Mutating a helical minibinder against a Gcp-like domain

The target was a Gcp-like domain-containing protein from Bacteria candidate phyla: MWLFVDTSERDFARVALLGPRIVIRTATGRGRVLHALSAVLPARRLSAVSGVCVVAGPGPFSAVRSGVLVGNLLARVLGVPLMRILKDDASDLRRVQARLREGYLRPVAYVSPIYDAEPNITCRP

The starting design was an 85-residue minibinder: MKKKKKKTKDEKIIEKATDILVKIFKKFIKKYKKIDEENVEVFIYKLLLYLISFVEDAAFPDEKSVEKEALKAIKKYIKKYKKNQ

Predicted complex (target, then binder):
Amino acid sequence: MWLFVDTSERDFARVALLGPRIVIRTATGRGRVLHALSAVLPARRLSAVSGVCVVAGPGPFSAVRSGVLVGNLLARVLGVPLMRILKDDASDLRRVQARLREGYLRPVAYVSPIYDAEPNITCRP
Amino acid sequence: MKKKKKKTKDEKIIEKATDILVKIFKKFIKKYKKIDEENVEVFIYKLLLYLISFVEDAAFPDEKSVEKEALKAIKKYIKKYKKNQ
Repeated sequence: MWLFVDTSERDFARVALLGPRIVIRTATGRGRVLHALSAVLPARRLSAVSGVCVVAGPGPFSAVRSGVLVGNLLARVLGVPLMRILKDDASDLRRVQARLREGYLRPVAYVSPIYDAEPNITCRP
Repeated sequence: MKKKKKKTKDEKIIEKATDILVKIFKKFIKKYKKIDEENVEVFIYKLLLYLISFVEDAAFPDEKSVEKEALKAIKKYIKKYKKNQ
């Protein structure tokens, strides 16, 4: 089964396990990625993960960053393929699952955040 | 004809953080496996959840801080884990 991780929206985590039935968990606030992940992936299901798919963005950099790091860590620790997907392609999880099965997406070593073109982060009041 | 692909500062930090966290994770799994091979699967899961919590909260302003912060966090977790055994 593919594990899907999406933190491309501000203050929001959407984690899913893409099996015969798609199981989705969402969370907000501090610890949202951990909470959504642990709800979808209890200890006994860890070995059932055959790949990790991560939404790289676009989105707020700090929001996307945490999900990207979590996805990179999970794929490497579990020894499974890591797939990058863009936010626009990630709204329908049935389509995501189909694309992963077709091999349209190619494995990557790392996913890095893709942010909106908002250059004003370099300035502080 | 050259193709210029330069990684941003954040990309370098993300890749470095990934490599360091994986290296530290594997080191502690090997260490625990020597002590209690029967329960290594439970330890793997608990350590993984702890690292995810750490990553979610961590600020990595540069590549040098990644290893230092990760080691500090994991040493704290290992102390807590041994206390609960």

The site was a largely hydrophobic surface, formed by target helices carrying L34, L37, L69, V70, L73, L74 and V77 and bordered by R30, R65, R76 and a loop containing Y110. The binder faced it with its first two helices and the loop after the second. All structures and binding outcomes here came from computer prediction, and none was measured. Each mutant was built on, and compared with, the best design so far, called the template.

The first mutant combined D10E and Y50V. Binder D10, in helix 1, lay against target F61, while Y50, in helix 2, made no consistent contact with the target. Computed binding was essentially unaltered, and the template stayed. E10 still reached F61 and V50 remained out of contact, although binder I52 lost touch with target L74. A slightly longer acid and a change away from the interface were apparently tolerable together.

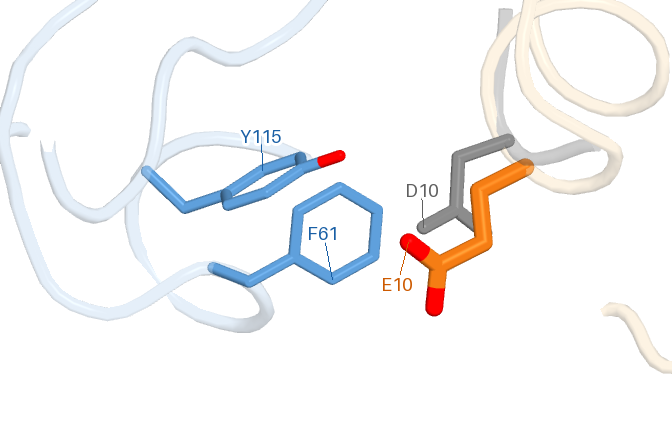
D10E near target F61 and Y115, with the old side chain in gray, the new one in orange and target residues in blue. Only one of the repeated predictions is pictured each time, with dashes for its possible hydrogen bonds; the description keeps to bonds found in a majority of the models.

V55Y and E56F came next, both in helix 2. Binder V55 rested on target L69, and E56 lay against target G31 and V33 while hydrogen bonding to the backbone of R32, V33 and L34. When the pair was modeled, the complex was greatly destabilized. Y55 kept L69, but F56 turned to target S66, L69 and V70, and the hydrogen bonds vanished. A carboxylate suits the exposed amides at the start of a helix, as here, and a phenyl ring cannot replace it. That probably hurt, though the bulk of Y55 may have too.

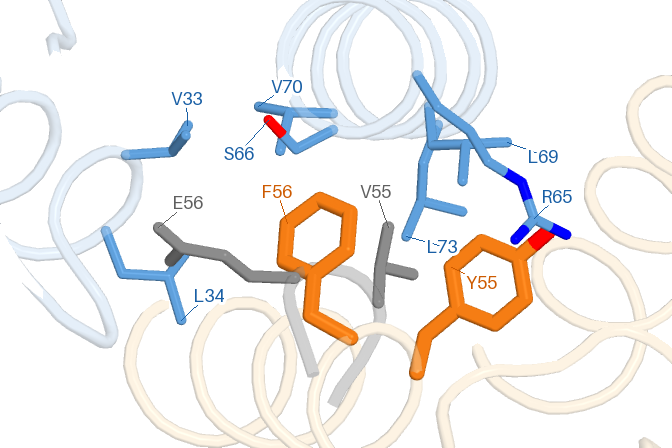
V55Y and E56F among target V33, L34, S66, L69 and V70.

T18F and Y45W enlarged a residue in each interface helix. Binder T18 hydrogen bonded to target N72 and touched Y110; Y45 hydrogen bonded to the backbone of target L41 and covered P42, A43 and L46. With these mutations, predicted affinity fell steeply. The binder could not be placed reliably, so there were no new contacts to interpret. Both hydroxyls had given way to larger side chains, and either change could have been responsible.

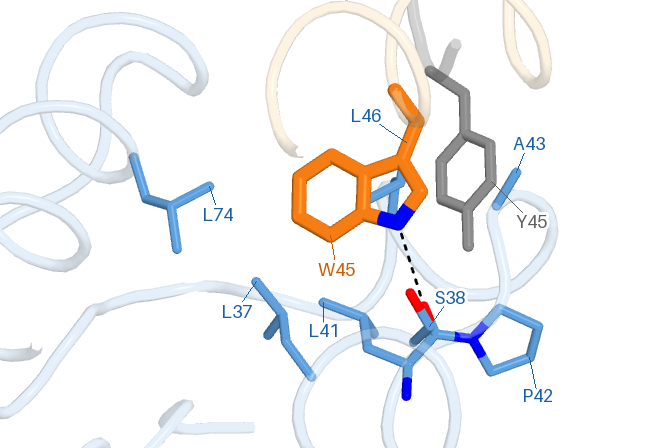
Y45W with target L41, P42, A43 and L46.

F25V shrank a helix 1 residue that leaned on target V77. The prediction came out worse. V25 still touched V77, and binder L49 picked up target L37, so no lost partner explained the result. Valine may simply have buried less surface than the ring, and its branched side chain is less suited to a helix.

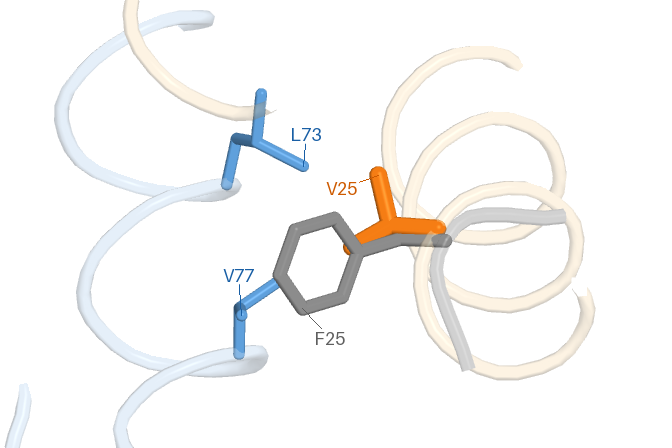
F25V beside target L73 and V77.

D10M was paired with I52W. Binder D10 touched target F61, and I52 sat in the middle of the hydrophobic surface, among target L34, L37, V70 and L74. In this binder, the mutations sharply reduced predicted binding. M10 kept F61, but W52 retained only L34 and V70. Binder Y45 also lost target P42, and E56 its bond to target L34. The indole may have been too large for helix 2 to seat properly, although its effect was not separated from that of M10.

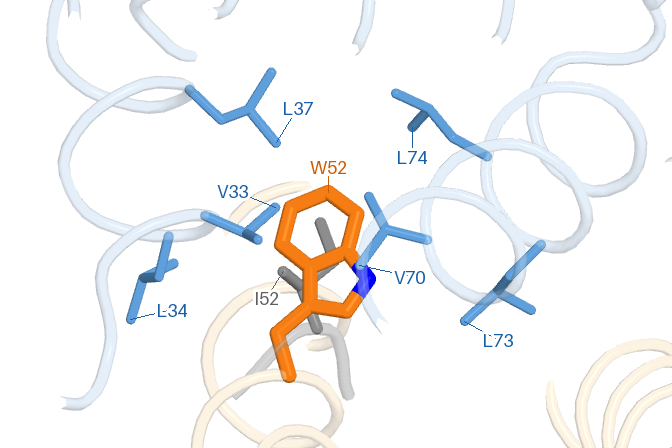
I52W among target L34, L37, V70 and L74.

I14Y and V22F put aromatics into helix 1, where I14 nestled against target R65, L69 and P113, and V22 against R76. The computed result was much weaker binding. Yet Y14 kept its partners and added a hydrogen bond to R65, while F22 added target V77; elsewhere, binder I52 lost target L34. These contacts hardly accounted for the drop, though the rings may have crowded a closely fitted helix.

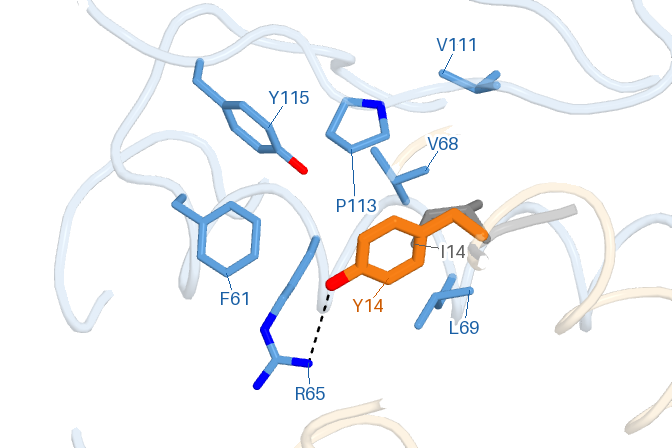
I14Y near target R65, L69 and P113.

D10F and D19S removed acids from helix 1. Binder D10 touched target F61, while D19 formed a salt bridge with target R76 and both hydrogen bonded to and lay against Y110. Modeling this mutant gave a far less stable complex. F10 stayed on F61, but S19 had no lasting contact, and binder T18 slipped off Y110. Short, uncharged serine was the likelier culprit, although F10 could have contributed.

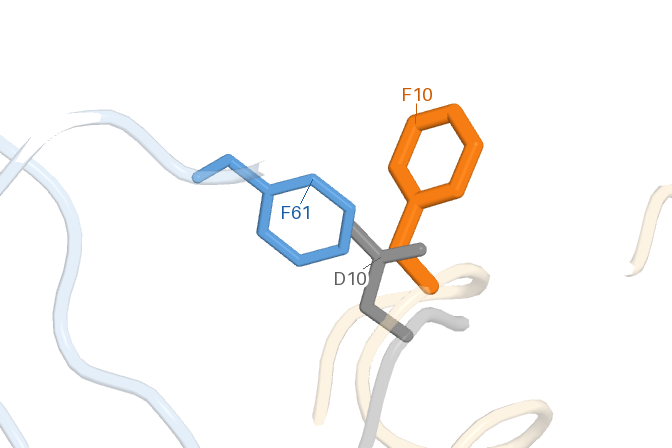
D10F beside target F61.

E11I replaced a helix 1 glutamate that rested on target S112. Predicted affinity held about steady, and the template was retained. I11 touched the same serine, suggesting that this contact did not need a charge.

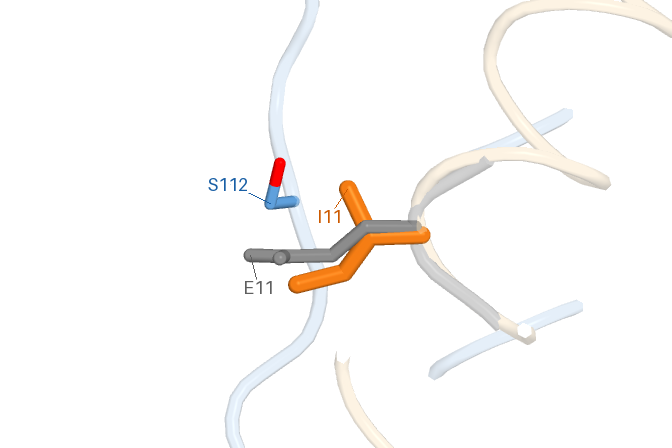
E11I beside target S112.

E56D shortened the binder acid that engaged the backbone of target R32, V33 and L34. The modeled verdict was worse binding. D56 still touched target G31 and V33 and bonded to R32 and V33, but missed L34. With the charge unchanged, the extra reach of glutamate seemed to matter.

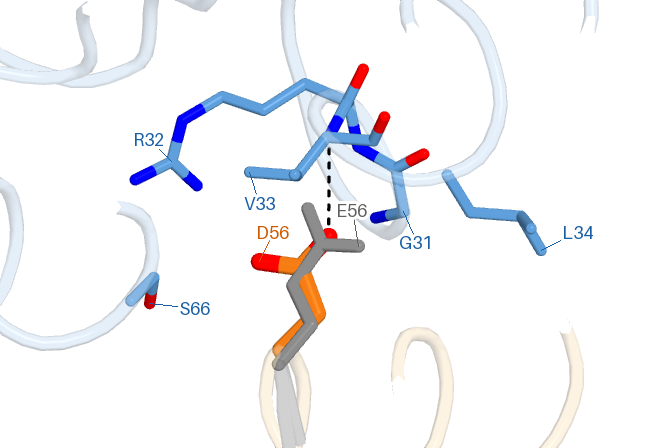
E56D at target G31, R32, V33 and L34.

F25M was combined with Y45F. Binder F25 touched target V77, and Y45 lay over target P42, A43 and L46 with a hydrogen bond to the L41 backbone. Together the mutations reduced predicted binding. M25 reached target L73 as well as V77, and F45 kept the packing but, lacking a hydroxyl, lost the bond. Either that loss or the removal of the ring at 25 could have been the cause.

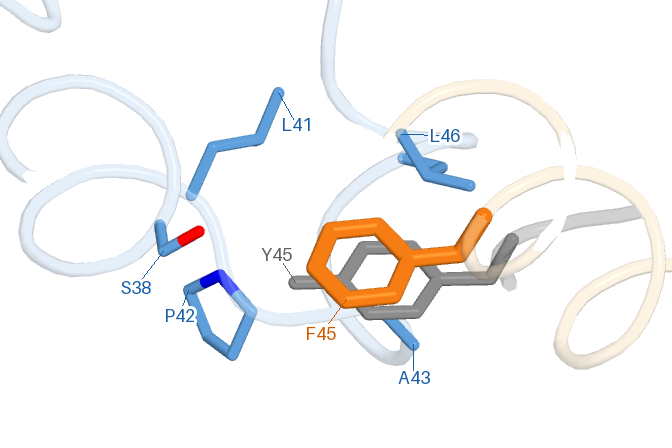
Y45F beside target L41, P42, A43 and L46.

Y45R changed the same binder tyrosine alone, with its bond to target L41 and its packing on P42, A43 and L46. Computed binding was about the same, so the mutation was not adopted. R45 preserved these contacts, also lay against L41, and bonded to the backbone of target S38. A long side chain ending in a hydrogen bond donor could apparently stand in for the phenol.

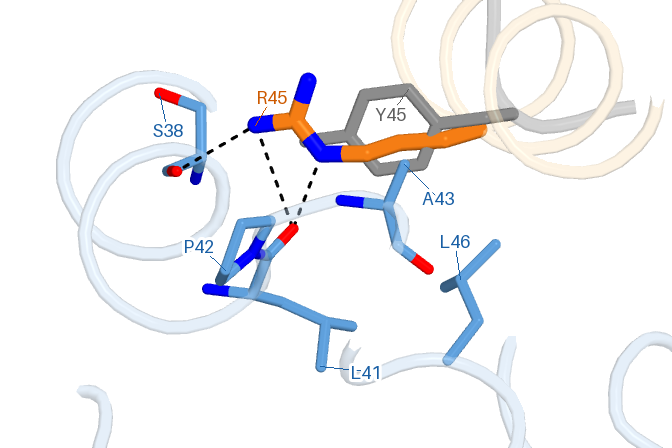
Y45R beside target S38, L41, P42, A43 and L46.

A58N altered the loop after helix 2, where the backbone of binder A58 hydrogen bonded to target R65. When it was modeled, the complex was stabilized, and this mutant became the template. N58 itself had no regular target contact, and binder D10 left target F61. In the new template, however, R65 was engaged by the backbones of binder A59 and F60 and by a salt bridge from D10. Asparagine readily adopts turn conformations, so it may have helped indirectly by reshaping the loop.

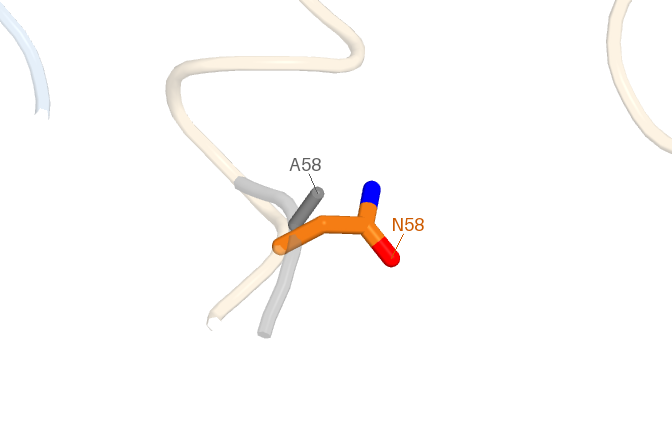
A58N, with no target residue close enough to be drawn.

On this template, E56K reversed the charge of the binder residue bonded to the backbone of target R32, V33 and L34. Predicted affinity plunged. K56 touched target G31, made none of those bonds, and brought its positive charge close to target R30. Lysine cannot accept hydrogen bonds from amides, and repulsion probably compounded the loss.

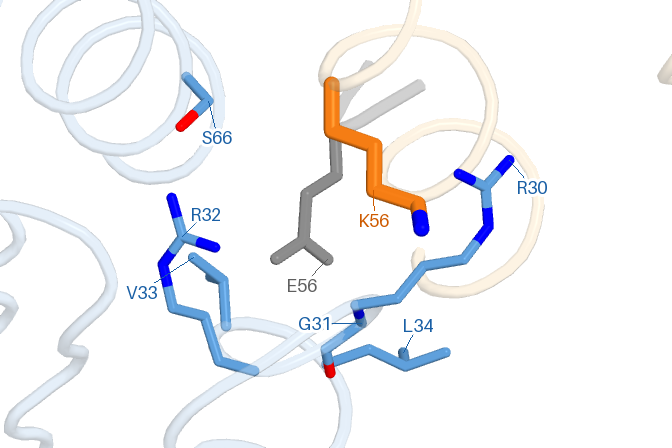
E56K near target R30, G31, R32, V33 and L34.

D57N and F60S both lay in the binder loop. D57 formed a salt bridge with target R30, while F60 rested on target L69 and bonded to R65 through its backbone. This pair was predicted to bind less well. N57 only grazed R30, and S60 only grazed R65. An ion pair and a hydrophobic contact had gone together, so their separate costs remained unknown.

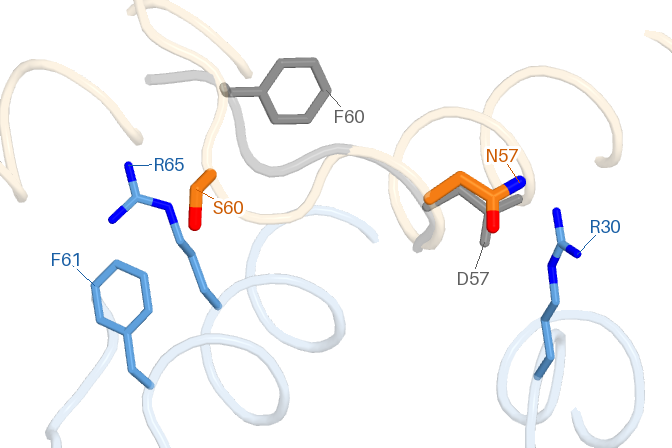
D57N and F60S near target R30, F61 and R65, with the old binder laid onto the new pose.

E56D returned alongside F60I. Binder E56 held the backbone of target R32, V33 and L34, and F60 engaged target R65 and L69. The mutations lowered predicted binding. This time D56 kept all those backbone bonds, so a missing bond to L34 could not be the whole explanation for aspartate. I60 touched R65 but left L69, and R65 lost its bonds to binder residues 59 and 60 and its salt bridge with D10. Disturbing that network plausibly contributed.

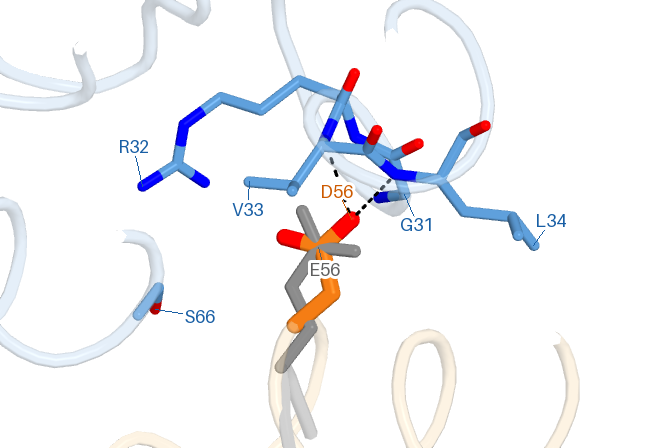
E56D beside target G31, R32, V33 and L34.

Y45L and S53A were both in helix 2. Binder Y45 bonded to target L41 and covered P42, A43 and L46, whereas S53 just brushed target L34. The calculation gave weaker binding. A53 was as marginal as the serine, and L45 kept the packing without the hydrogen bond. Binder I52 also lost target L37, and A59 its bond to target R65. The result again suggested a need for a donor at 45, without isolating it.

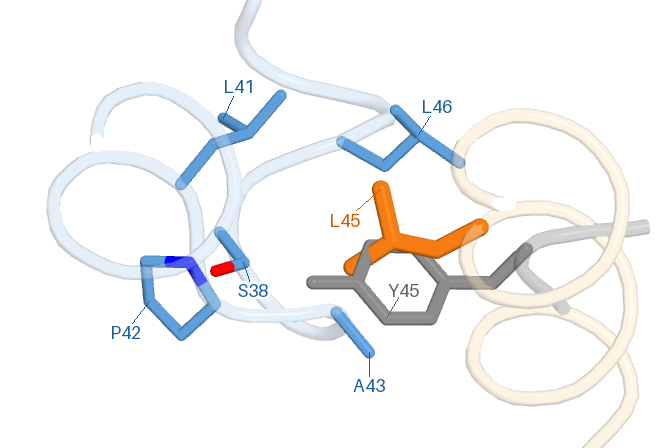
Y45L beside target L41, P42, A43 and L46.

E11Q was paired with I74L. Binder E11 touched target S112, and binder I74, in helix 3, had no persistent target contact. With both modeled, the complex became more stable, and the mutant took over as template. Q11 stayed on S112 and the new leucine remained off the interface; binder L48 gained target V77, while I52 lost target L34. The contacts offered no clear explanation. Leucine may have settled the binder's own fold, but neither mutation could be credited alone.

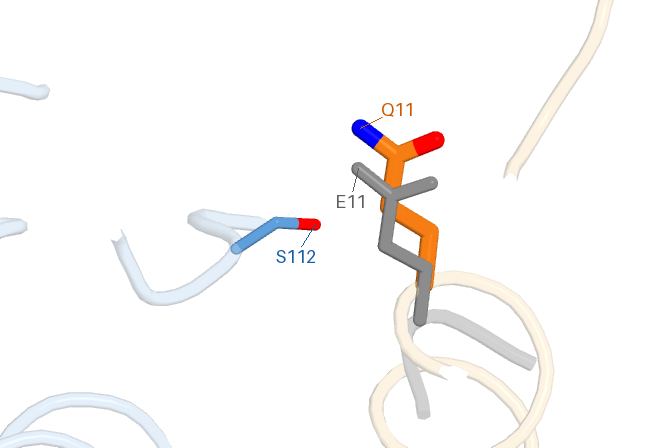
E11Q beside target S112.

Y45F and I52W were then tried together. Binder Y45 bonded to target L41 and lay on L41, P42, A43 and L46, while I52 fitted among target L37, V70 and L74. Predicted affinity fell a long way. The binder shifted, putting F45 on target L37, A43 and L46 without a hydrogen bond, and W52 on target R65, S66, L69 and V70. Binder L48, L51 and E56 each lost contact with a target residue. As before, tryptophan seemed to fit poorly at 52, though the missing hydroxyl may have shared the blame.

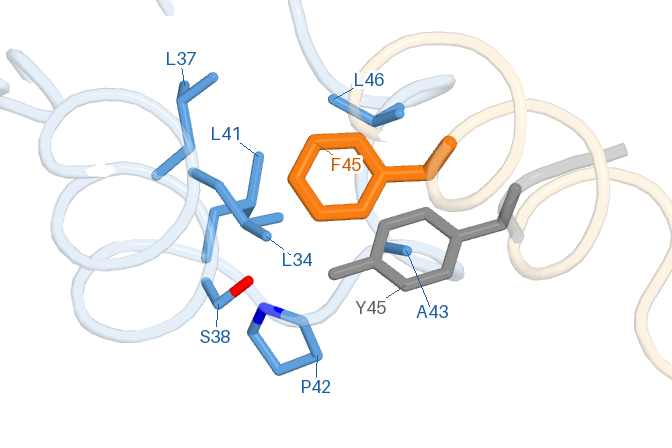
Y45F near target L37, L41, P42, A43 and L46.

K9P changed a residue near the start of helix 1 that made no sustained target contact. The predicted call was no real difference, and the template stood. P9 also stayed off the target, and was probably tolerated because proline can fit in the first turn of a helix.

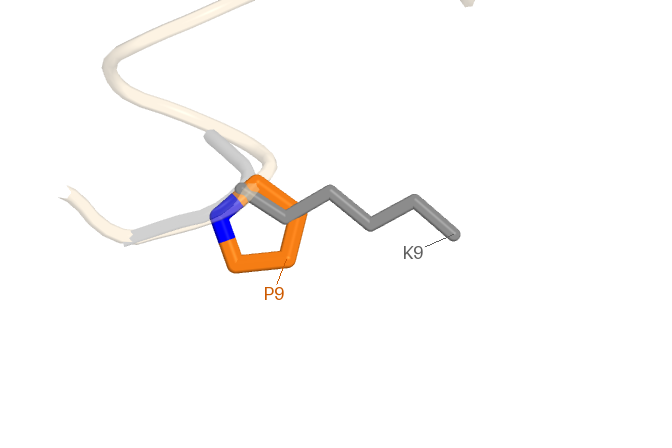
K9P, with no target residue near enough to be drawn.

The best design carried A58N, E11Q and I74L. It was predicted to bind far better than the starting design, with a confidently modeled interface: MKKKKKKTKDQKIIEKATDILVKIFKKFIKKYKKIDEENVEVFIYKLLLYLISFVEDNAFPDEKSVEKEALKALKKYIKKYKKNQ

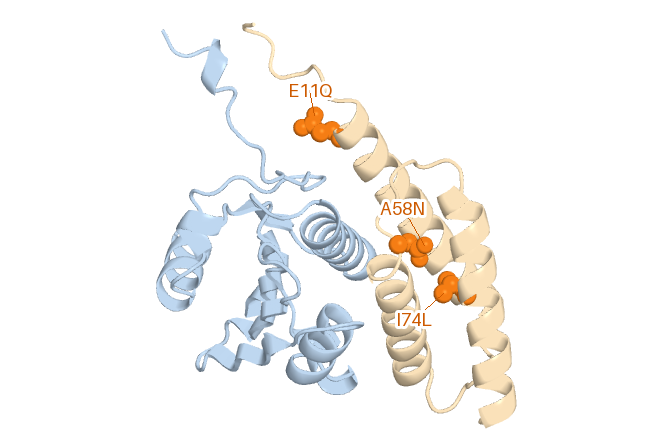
The whole final complex, with the target in pale blue, the binder in pale orange and side chains that differ from the start as orange spheres.

The predictions favored a binder that covered the target's hydrophobic surface with moderately sized aliphatic side chains, at binder positions 14, 22, 48, 51, 52 and 55, flanked by phenylalanines at 25 and 60. Every mutant that put an aromatic at 14, 18, 22, 52 or 55 fared much worse, though each carried a second mutation. Valine was a poorer choice than phenylalanine at 25.

Around that core, the clearest predicted preference was for glutamate at binder position 56, facing the backbone of target R32 to L34; aspartate was worse and lysine far worse. Position 45 appeared to want a long donor, tyrosine or arginine, for the target L41 backbone. The best design also kept binder T18 against target N72, and the acids D19 and D10 against target R76 and R65, and a mutant lacking the acid at 57 along with F60 did worse. Positions 9, 11 and 50 tolerated change. Overall, the predictions favored preserving these polar anchors, placing asparagine at 58 in the loop that engaged target R65, and avoiding extra bulk in the core or a positive charge beside target R30.